# Changing a minibinder against a Paracoccaceae thioredoxin-like protein

Target, a thioredoxin-like fold domain-containing protein from unclassified Paracoccaceae (possibly one domain of it): MRKLIQTTVTAVMIATAQASAAYELIMVEQQGCHYCERWKEEIGPIYPKTDVGMFAPIRMVDITNVDSTPEIAAAVVFTPTFIITDGERELTRMEGYMSEDFFWGVLEMILERETEFKATGR

Starting minibinder, 93 residues: QRTFLDVFDEHAAKFREHLSDEAFAEIEQFLKDFEAAGYKDQPGITLAWMDSDGEIKTASTLEEGLAQLAESVAEDTERGAFGAHSLVIIAAQ

The two are predicted to dock like this:
């Protein structure tokens, strides 16, 4: 009986890892970043409530922690830099932020090209 | 040798003709800030911008991208379309 319970727990953990397409959007930021503050004002409050935000949850990384963030494949020289990961490695990145509509457009284009994301409700 | 602002200045007359003063200043400041951050020779730079139809356009060099953006804003003005005038740099691989 105890071995059955252990096997079931192991199988559930493995299945959970497979079912979790752990995409993330890493926002590399730093203090005093004007473009980062604009993003946080314009996008930040709504991002987690969008289909994109639920598919690729945001994670903030300070630029001083880039070297200790294994998903980030290359140096970051501009903030904000948005890095799409599959939970293990960087797929692509977008450097800069100017406007809301453009941010959504580019991010959706990247996700449709690099992932199974579909720009439909949910 | 050629800076982001040198390339931008080659198209400045077209941008001034078709952009509001505020949009022009925002693009210029964005490129100035990018240059000040030490962003330079990045082979495979992908410049992205949005046309008035909401389509994302890309170019593989800053020079090509700014030239195409300048043409896009002129075409939008001719059609009476006044879309967003935004750009970012993408390292899409």
């Amino acid at each position: 009986m105890r071995k059955l319970i252990q096997t079931t727990v192991t199988a559930v953990m493995i299945a959970t890892a497979q079912a979790s397409a752990a995409y993330e959007l890493i926002m590399v930021e730093q203090q005093g970043c004007h473009y980062c503050e604009r993003w946080k004002e314009e996008i930040g409050p709504i991002y987690p409530k969008t289909d994109v935000g639920m598919f690729a949850p945001i994670r903030m990384v300070d630029i001083t922690n880039v070297d200790s963030t294994p998903e980030i494949a290359a140096a970051v020289v501009f903030t904000p830099t948005f890095i799409i990961t599959d939970g293990e490695r960087e797929l692509t990145r977008m450097e800069g932020y100017m406007s809301e509509d453009f941010f959504w457009g580019v991010l959706e284009m990247i996700l449709e090209r690099e992932t199974e994301f579909k720009a439909t409700g949910r | 040798q050629r800076t982001f602002l040198d390339v931008f200045d080659e198209h400045a007359a077209k941008f001034r003709e078709h952009l509001s003063d505020e949009a022009f200043a925002e693009i210029e400041q964005f490129l100035k800030d990018f240059e000040a951050a030490g962003y330079k020779d990045q082979p495979g730079i992908t410049l992205a911008w949005m046309d008035s139809d909401g389509e994302i356009k890309t170019a593989s060099t800053l020079e090509e991208g700014l030239a195409q953006l300048a043409e896009s804003v002129a075409e939008d003005t001719e059609r009476g379309a006044f879309g967003a005038h935004s750009l970012v740099i993408i390292a899409a691989q």

The site on the target includes a strand running from Leu91 to Glu95, a helical face bearing Phe102, Val106 and Met109, and a patch formed by Tyr35, Arg38, Val77, Phe78 and Met98. The binder lays its third strand beside the target's strand, rests its sheet against the helical face, and covers the patch with its second helix.

All structures and binding effects here are computed rather than measured, and they may be mistaken. Each mutant is built on and compared with the reference, the best design up to that point.

## 1. Ile89Phe

My guess from the modelling is that Ile89Phe strengthens binding. Binder position 89, in the third strand, forms a backbone hydrogen bond with target Glu95 both before and after. Elsewhere, binder Val88 gains contact with target Val106, while binder Glu26 loses target Met98. The ring adds no target contact itself, so it may help indirectly, through the binder's own packing. This mutant becomes the reference.

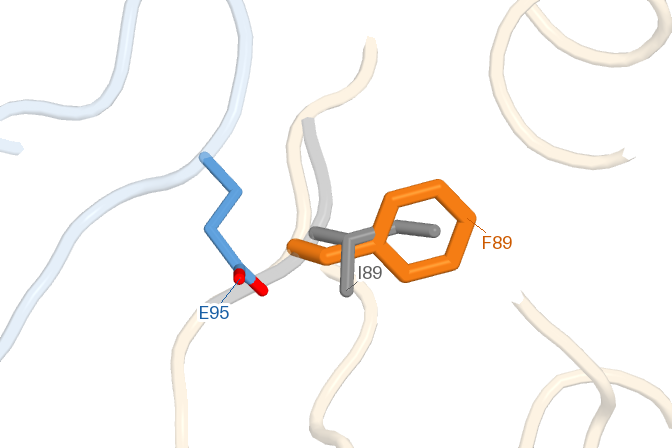
Ile89Phe beside target Glu95, with the old side chain gray, the new one orange and target residues blue. Throughout, dashed lines are the polar contacts of just the one model drawn; the discussion ignores those that don't recur across predictions.

## 2. Ala48Ile

Predicted affinity following Ala48Ile turns out far lower. Ala48, in the binder's first strand, only grazes target Phe102, and with isoleucine there the complex cannot be modelled reliably. I infer that the space beside the target's ring is too tight for a branched side chain. Alanine stays.

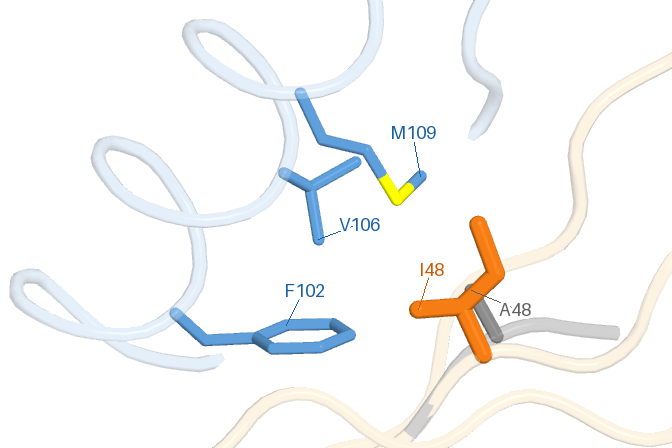
Ala48Ile with target Phe102, Val106 and Met109.

## 3. Ile45Arg and Glu63Asp

Computed consequence of Ile45Arg with Glu63Asp: strengthened binding. Ile45, in a binder loop, has no lasting contact with the target, whereas arginine reaches target Glu95 and forms a salt bridge. Binder Tyr39 also picks up target Phe78. Position 63, in the third helix, stays off the interface. The new charge pair is the likelier cause, although the changes are not separated here. Both are carried forward.

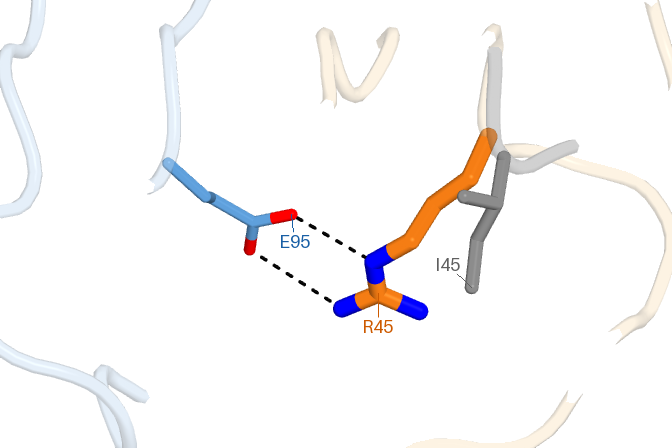
Ile45Arg with target Glu95.

## 4. Ile90Trp, Ala92Leu and Gln93Tyr

My guess is that Ile90Trp, Ala92Leu and Gln93Tyr together leave predicted binding about the same. Ile90, in the binder's third strand, lies against target Val106 and Ile110. Tryptophan gives up Val106, keeps Ile110, reaches Met109 and Arg113, and hydrogen-bonds to Thr92. Binder Leu92 merely brushes that threonine, and Tyr93 loses the hydrogen bond that glutamine makes to target Glu90. Gains and losses may cancel, and none of the changes is kept.

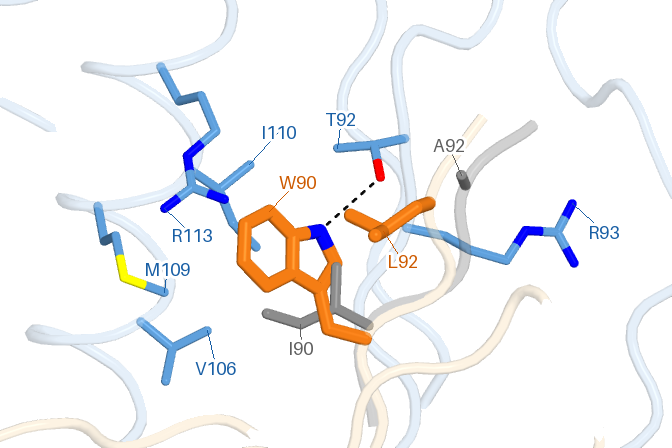
Ile90Trp and Ala92Leu with target Thr92, Arg93, Val106, Met109, Ile110 and Arg113.

## 5. Ile56Ala, Val88Tyr and Ile90Trp

Modelled affinity following Ile56Ala, Val88Tyr and Ile90Trp turns out lower. Ile56, in the binder's second strand, covers target Phe102, Gly105, Val106 and Met109, of which alanine retains only Met109. Tyr88 keeps valine's contacts, adds target Tyr97 and Phe103, and hydrogen-bonds to the backbone of Ser99 and Phe103. Trp90 behaves as before. Lost hydrophobic cover at 56 or crowding at 88 could each outweigh the new contacts. The reference stands.

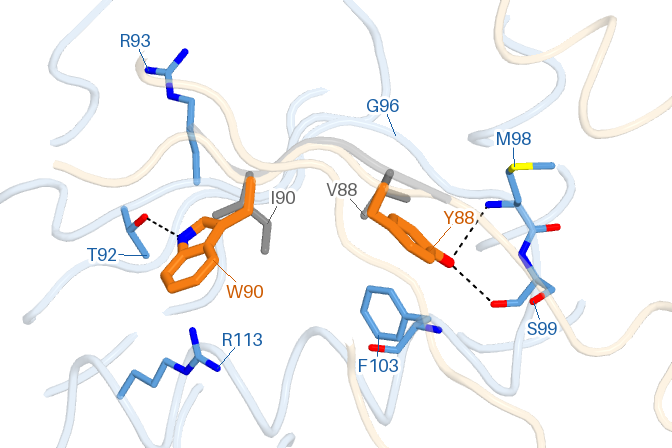
Val88Tyr and Ile90Trp with target Thr92, Arg93, Gly96, Met98, Ser99, Phe103 and Arg113.

## 6. Val88Ala

Predicted consequence of Val88Ala: strengthened binding. Valine, in the binder's third strand, touches target Met94, Gly96, Phe102 and Val106. Alanine keeps only Phe102, but binder Ala48 now settles against that ring too. A smaller side chain probably lets the sheet sit closer, which would also fit the setback with tyrosine here. Ala88 enters the reference.

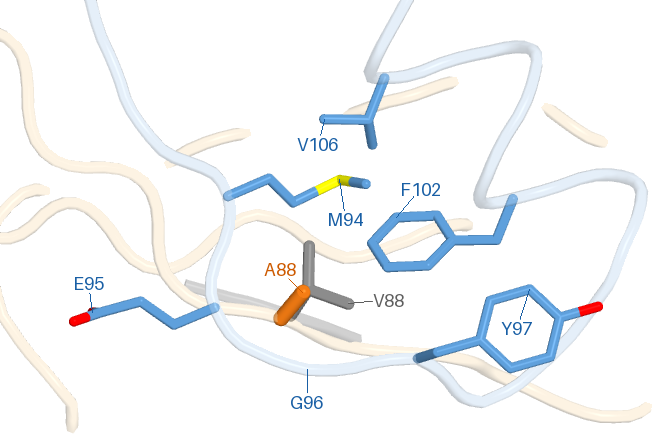
Val88Ala with target Met94, Glu95, Gly96, Tyr97, Phe102 and Val106.

## 7. Phe34Tyr, Phe82Ser and Leu87Ile

My guess from the modelling is that Phe34Tyr, Phe82Ser and Leu87Ile jointly strengthen binding. In the binder's second helix, Tyr34 keeps phenylalanine's contacts with target Phe78 and Glu95, drops Gly96, and adds a hydrogen bond to Glu95. Loop position 82 stays clear of the target, and Ile87 meets target Met98 more lightly than leucine does. Binder Ala37 gains target Phe78 as Asp33 loses it, and binder Arg45 lies against Glu95 while nearing the like-charged target Arg93. The hydroxyl is a plausible contributor, but is not tested alone. All three changes are kept.

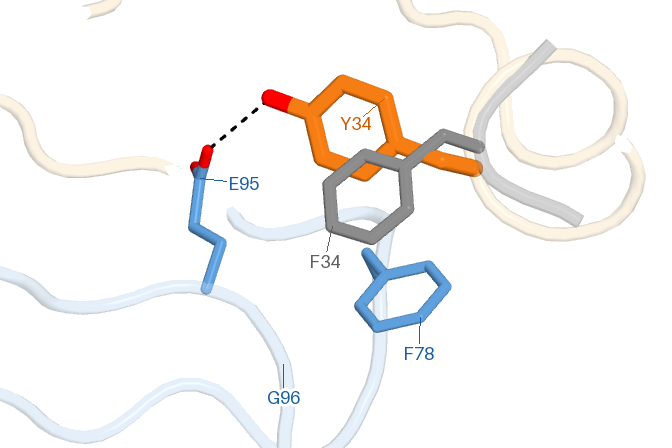
Phe34Tyr with target Phe78, Glu95 and Gly96.

## 8. Phe15Leu

Predicted affinity following Phe15Leu turns out essentially unchanged. Neither side chain, in the binder's first helix, has a steady contact with the target. Binder Ile87 firms up against target Met98, with no evident benefit. Phe15 stays.

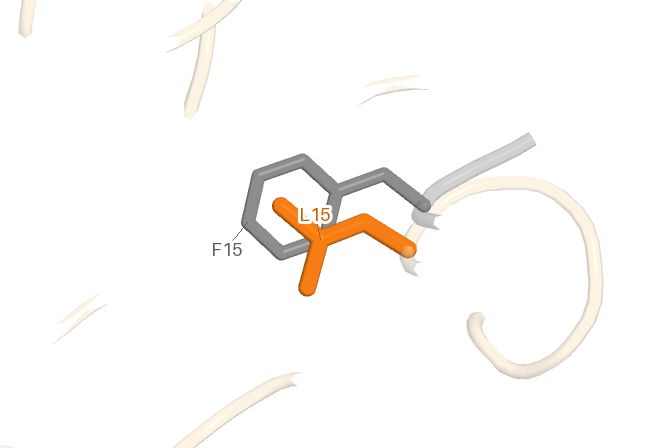
Phe15Leu, with no target residue close enough to be drawn.

## 9. Asp33Asn

Modelled consequence of Asp33Asn: weakened binding. Asp33, in the binder's second helix, rests against target Tyr35 and hydrogen-bonds to it. Asparagine loses both interactions and only skims target Phe78. Binder Arg45 also loosens against target Glu95, and binder Gln93 loses its hydrogen bond to target Glu90. The side chains are similar in size, so the carboxylate is probably the better acceptor for the tyrosine hydroxyl. Asp33 is retained.

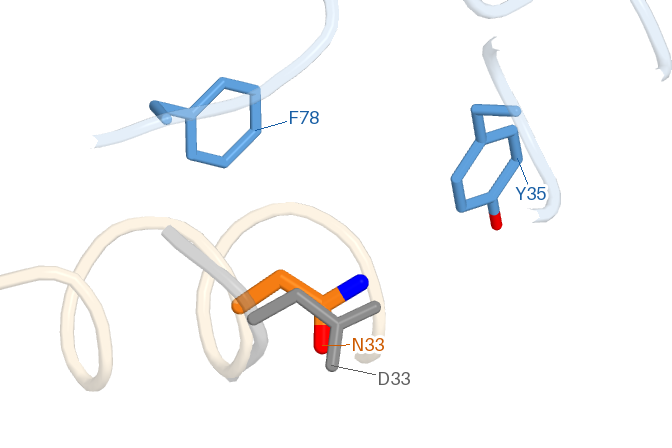
Asp33Asn with target Tyr35 and Phe78.

## 10. Arg45Met

My guess is that Arg45Met greatly weakens predicted binding. Methionine in this binder loop is long but uncharged, so the salt bridge to target Glu95 goes and only a glancing contact remains. Relief from the nearby positive charge of target Arg93 does not compensate. With the earlier isoleucine result, this suggests that charge is what the position supplies. Arg45 stays.

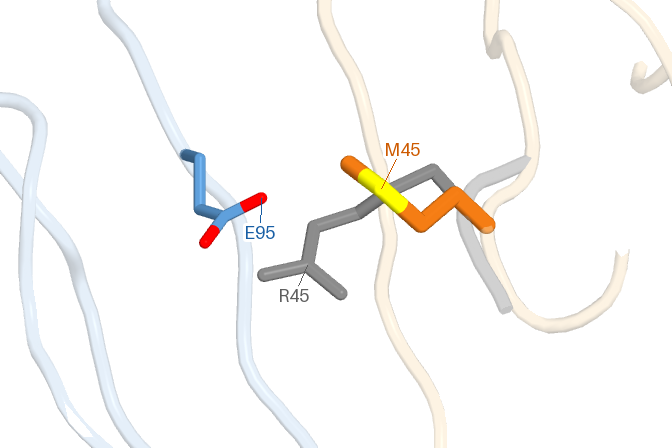
Arg45Met with target Glu95.

## 11. Tyr34Phe and Met50Tyr

Computed affinity following Tyr34Phe and Met50Tyr turns out lower. Binder Phe34 still touches target Phe78 and Glu95 but cannot hydrogen-bond to the glutamate, and binder Ala37 loses target Val77 and Phe78. In the first strand, Tyr50 keeps methionine's contacts with target Asp101 and Phe102 and adds hydrogen bonds to their backbone. The result fits a useful hydroxyl at 34, though the ring at 50 could also be at fault. Neither change is kept.

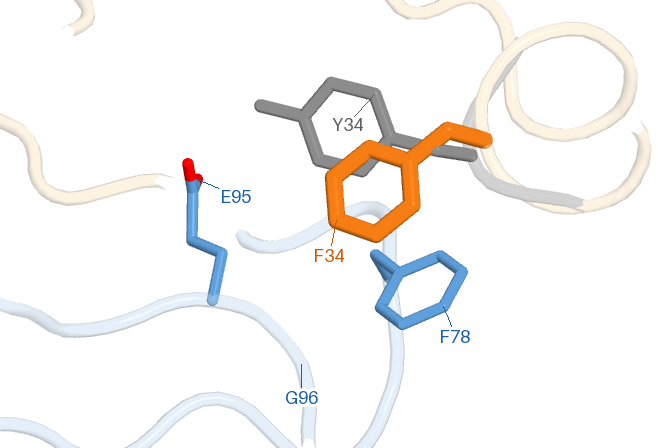
Tyr34Phe with target Phe78, Glu95 and Gly96.

## 12. Phe89Ser

Predicted consequence of Phe89Ser: weakened binding. Serine preserves the strand's backbone bond to target Glu95 and adds its own hydrogen bond and contact there. However, binder Tyr34 shifts its hydrogen bond from the glutamate's side chain to its backbone, and binder Arg45 fits less snugly against it. I infer that the phenyl ring helps organize the binder around Glu95. Phe89 remains.

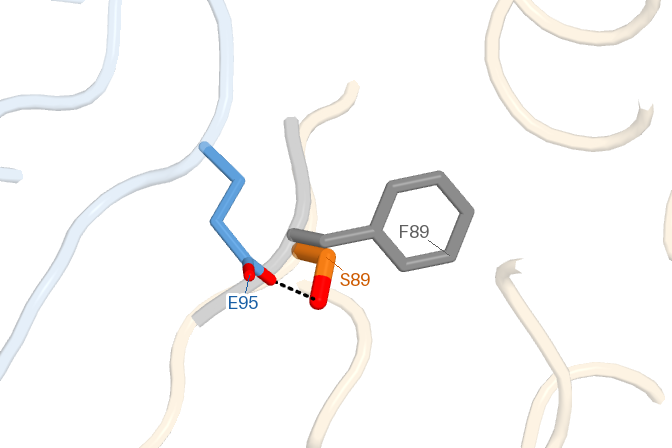
Phe89Ser with target Glu95.

## 13. Tyr39Arg, Ser52Ala and Phe89Ile

My guess from the modelling is that Tyr39Arg, Ser52Ala and Phe89Ile together weaken binding. Binder loop residue Tyr39 touches target Val77, Phe78 and Glu95 and hydrogen-bonds to the last. Arginine keeps Val77, forms a salt bridge with Glu95 and bonds to the backbone of target Ala75, but it loses Phe78 and approaches the positive target Arg93. Position 52 stays off the interface, and Ile89 keeps the backbone bond. Binder Ala91 loses target Arg93. Charge crowding or the loss of either ring could be responsible. The reference stands.

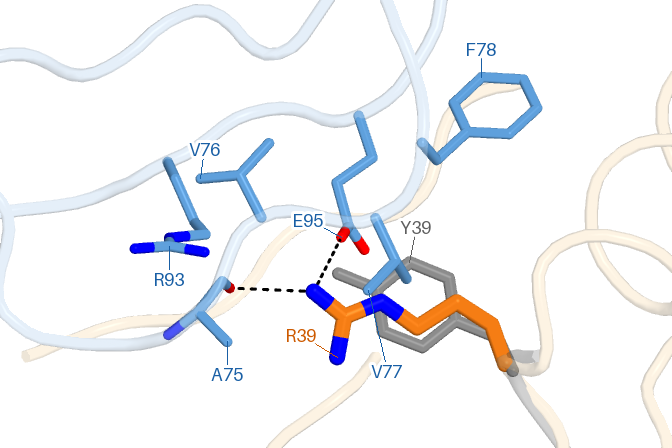
Tyr39Arg with target Ala75, Val76, Val77, Phe78, Arg93 and Glu95.

## 14. His11Tyr, Asp41Leu and Val73Ala

Predicted affinity following His11Tyr, Asp41Leu and Val73Ala turns out higher. These positions, in the binder's first helix, a loop and the third helix, have no steady target contact before or after. Binder Phe30 gains target Glu95 and binder Ile87 gains target Met98, while binder Tyr39 and Arg45 lie less closely against Glu95. The contacts do not explain the improvement. All three changes are carried forward.

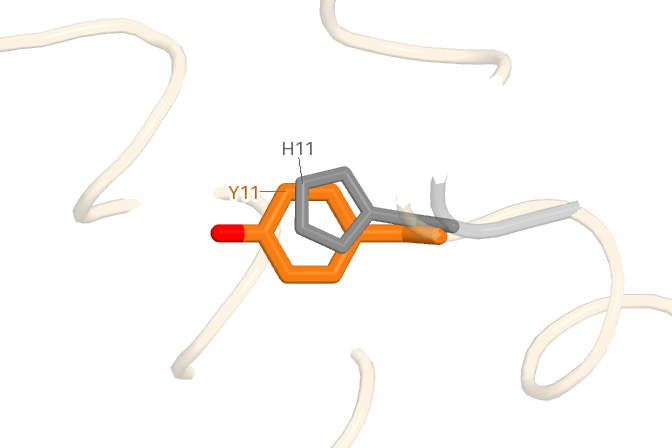
His11Tyr, with no target residue near enough to be drawn.

## 15. Ala13Asp

Computed consequence of Ala13Asp: binding preserved at about the same level. Neither residue engages the target from this spot in the binder's first helix, so the added charge has no partner there. The change is not kept.

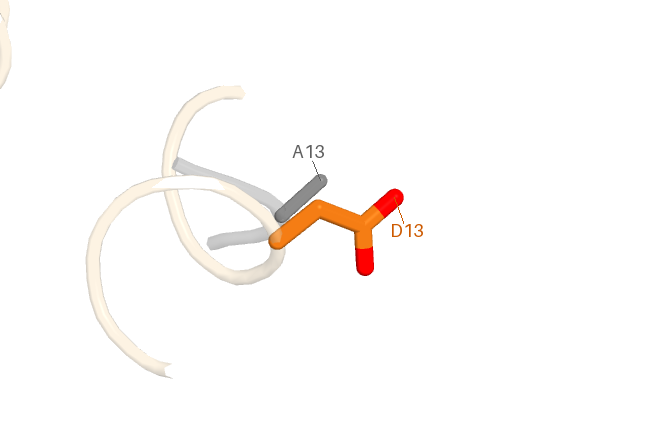
Ala13Asp, with no target residue in drawing range.

## 16. Ala13Asp, Phe15Leu and Lys57Val

My guess is that Ala13Asp, Phe15Leu and Lys57Val together weaken predicted binding. None makes a lasting target contact, so the interface offers no explanation. The first two are each about neutral alone, Phe15Leu on an earlier reference. That points toward Lys57Val in the second strand, or toward the combination. The reference stands.

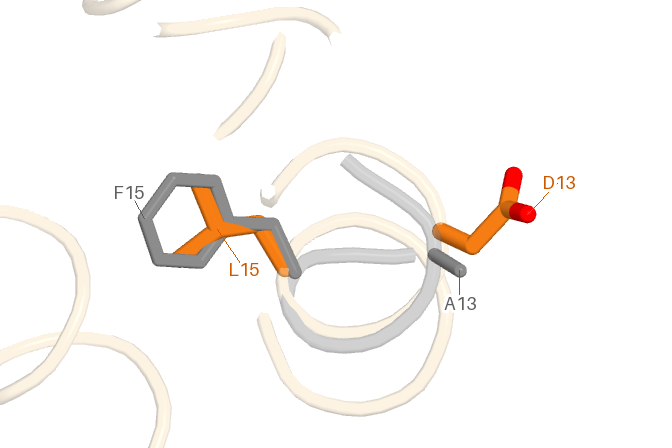
Ala13Asp and Phe15Leu, with no target residue close enough to be drawn.

## 17. Ile27Thr and Phe89Gln

Modelled affinity following Ile27Thr and Phe89Gln turns out far lower. In the reference, Ile27 of the second helix just brushes target Met98, and Phe89 pairs with the backbone of target Glu95. The mutant yields no trustworthy bound arrangement. Both changes replace hydrophobic side chains with polar ones and may disturb the binder's packing, but their shares are unknown. Neither is kept.

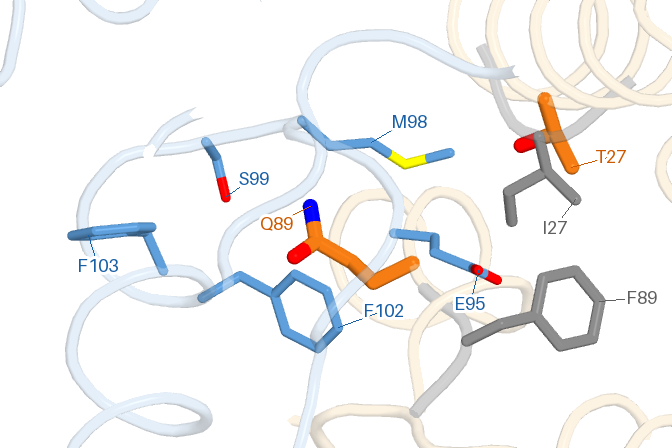
Phe89Gln and Ile27Thr, laid onto the earlier design's pose, with target Glu95, Met98, Ser99, Phe102 and Phe103.

## 18. Phe89Ile

Predicted consequence of Phe89Ile: greatly weakened binding. The backbone bond to target Glu95 survives, but binder Glu26 loses its salt bridge with target Arg38, binder Phe30 leaves Glu95, and binder Ala48 leaves target Phe102. New contacts from binder Glu26 to target Met98 and from binder Ala91 to target Thr92 do not make up for this. Such scattered effects again suggest that the ring positions other parts of the binder. Phe89 stays.

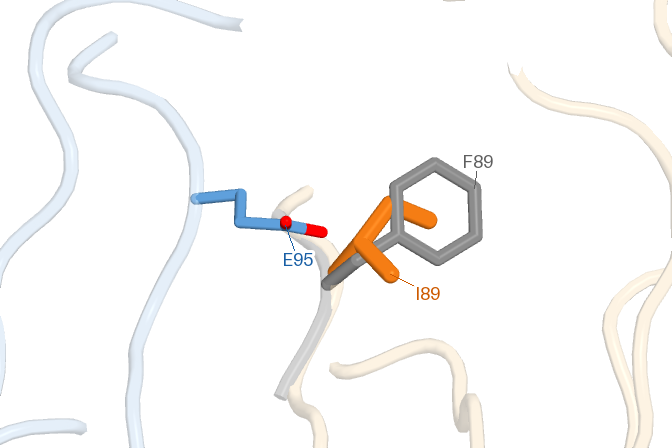
Phe89Ile with target Glu95.

## 19. Tyr39Phe, Ser86Asp and Phe89Trp

My guess from the modelling is that Tyr39Phe, Ser86Asp and Phe89Trp together weaken binding sharply. Binder Phe39 touches target Val77, Phe78 and Glu95 but lacks tyrosine's hydrogen bond to the glutamate. Asp86 keeps serine's contacts with target Met98, Ser99 and Phe102, and Trp89 keeps the backbone bond. Binder Tyr34 again moves its hydrogen bond to the backbone of Glu95. That glutamate is left with fewer polar partners for its side chain, a plausible cause, though no single change can be blamed. None is kept.

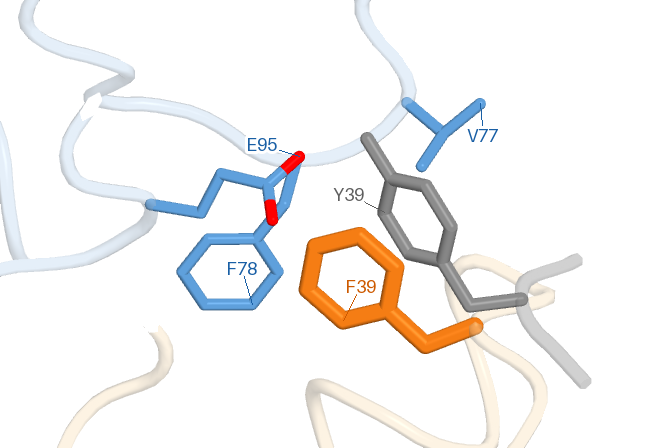
Tyr39Phe with target Val77, Phe78 and Glu95.

## The final design

The best design is mutant 14, which carries His11Tyr, Phe34Tyr, Asp41Leu, Ile45Arg, Glu63Asp, Val73Ala, Phe82Ser, Leu87Ile, Val88Ala and Ile89Phe. It is predicted to bind far better than the starting design, and its interface is modelled with confidence.

Final sequence: QRTFLDVFDEYAAKFREHLSDEAFAEIEQFLKDYEAAGYKLQPGRTLAWMDSDGEIKTASTLDEGLAQLAESAAEDTERGASGAHSIAFIAAQ

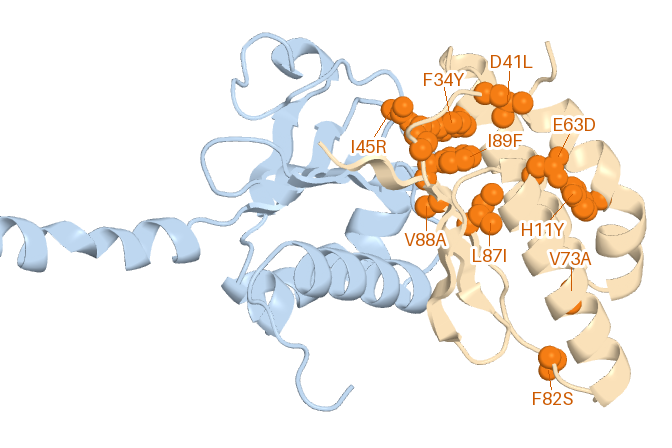
The whole final complex, with the target pale blue, the binder pale orange and side chains that differ from the start as orange spheres.

## What this target wants

The predictions favor surrounding target Glu95 with polar partners: a positive charge at binder position 45 and, less certainly, tyrosine hydroxyls at 34 and 39. They favor a paired third strand, with backbone bonds from binder 89, 91 and 93 to target Glu95, Arg93 and Leu91. Phenylalanine does best at 89, probably for structural reasons.

Against target Phe102, the predictions favor alanine at binder 48 and 88, with Met50, Ile56 and Ile90 providing larger hydrophobic cover across the helical face. In the binder's second helix, they favor aspartate at 33 for target Tyr35. The best design also retains Phe30 over target Phe78 and Met98, and Glu26 opposite target Arg38.

The changes to avoid, by these predictions, are extra bulk at 48 or 88, loss of charge at 33 or 45, and replacement of Phe89. Added hydrogen bonds or contacts are no guarantee of stronger predicted binding when they unsettle the fit around them.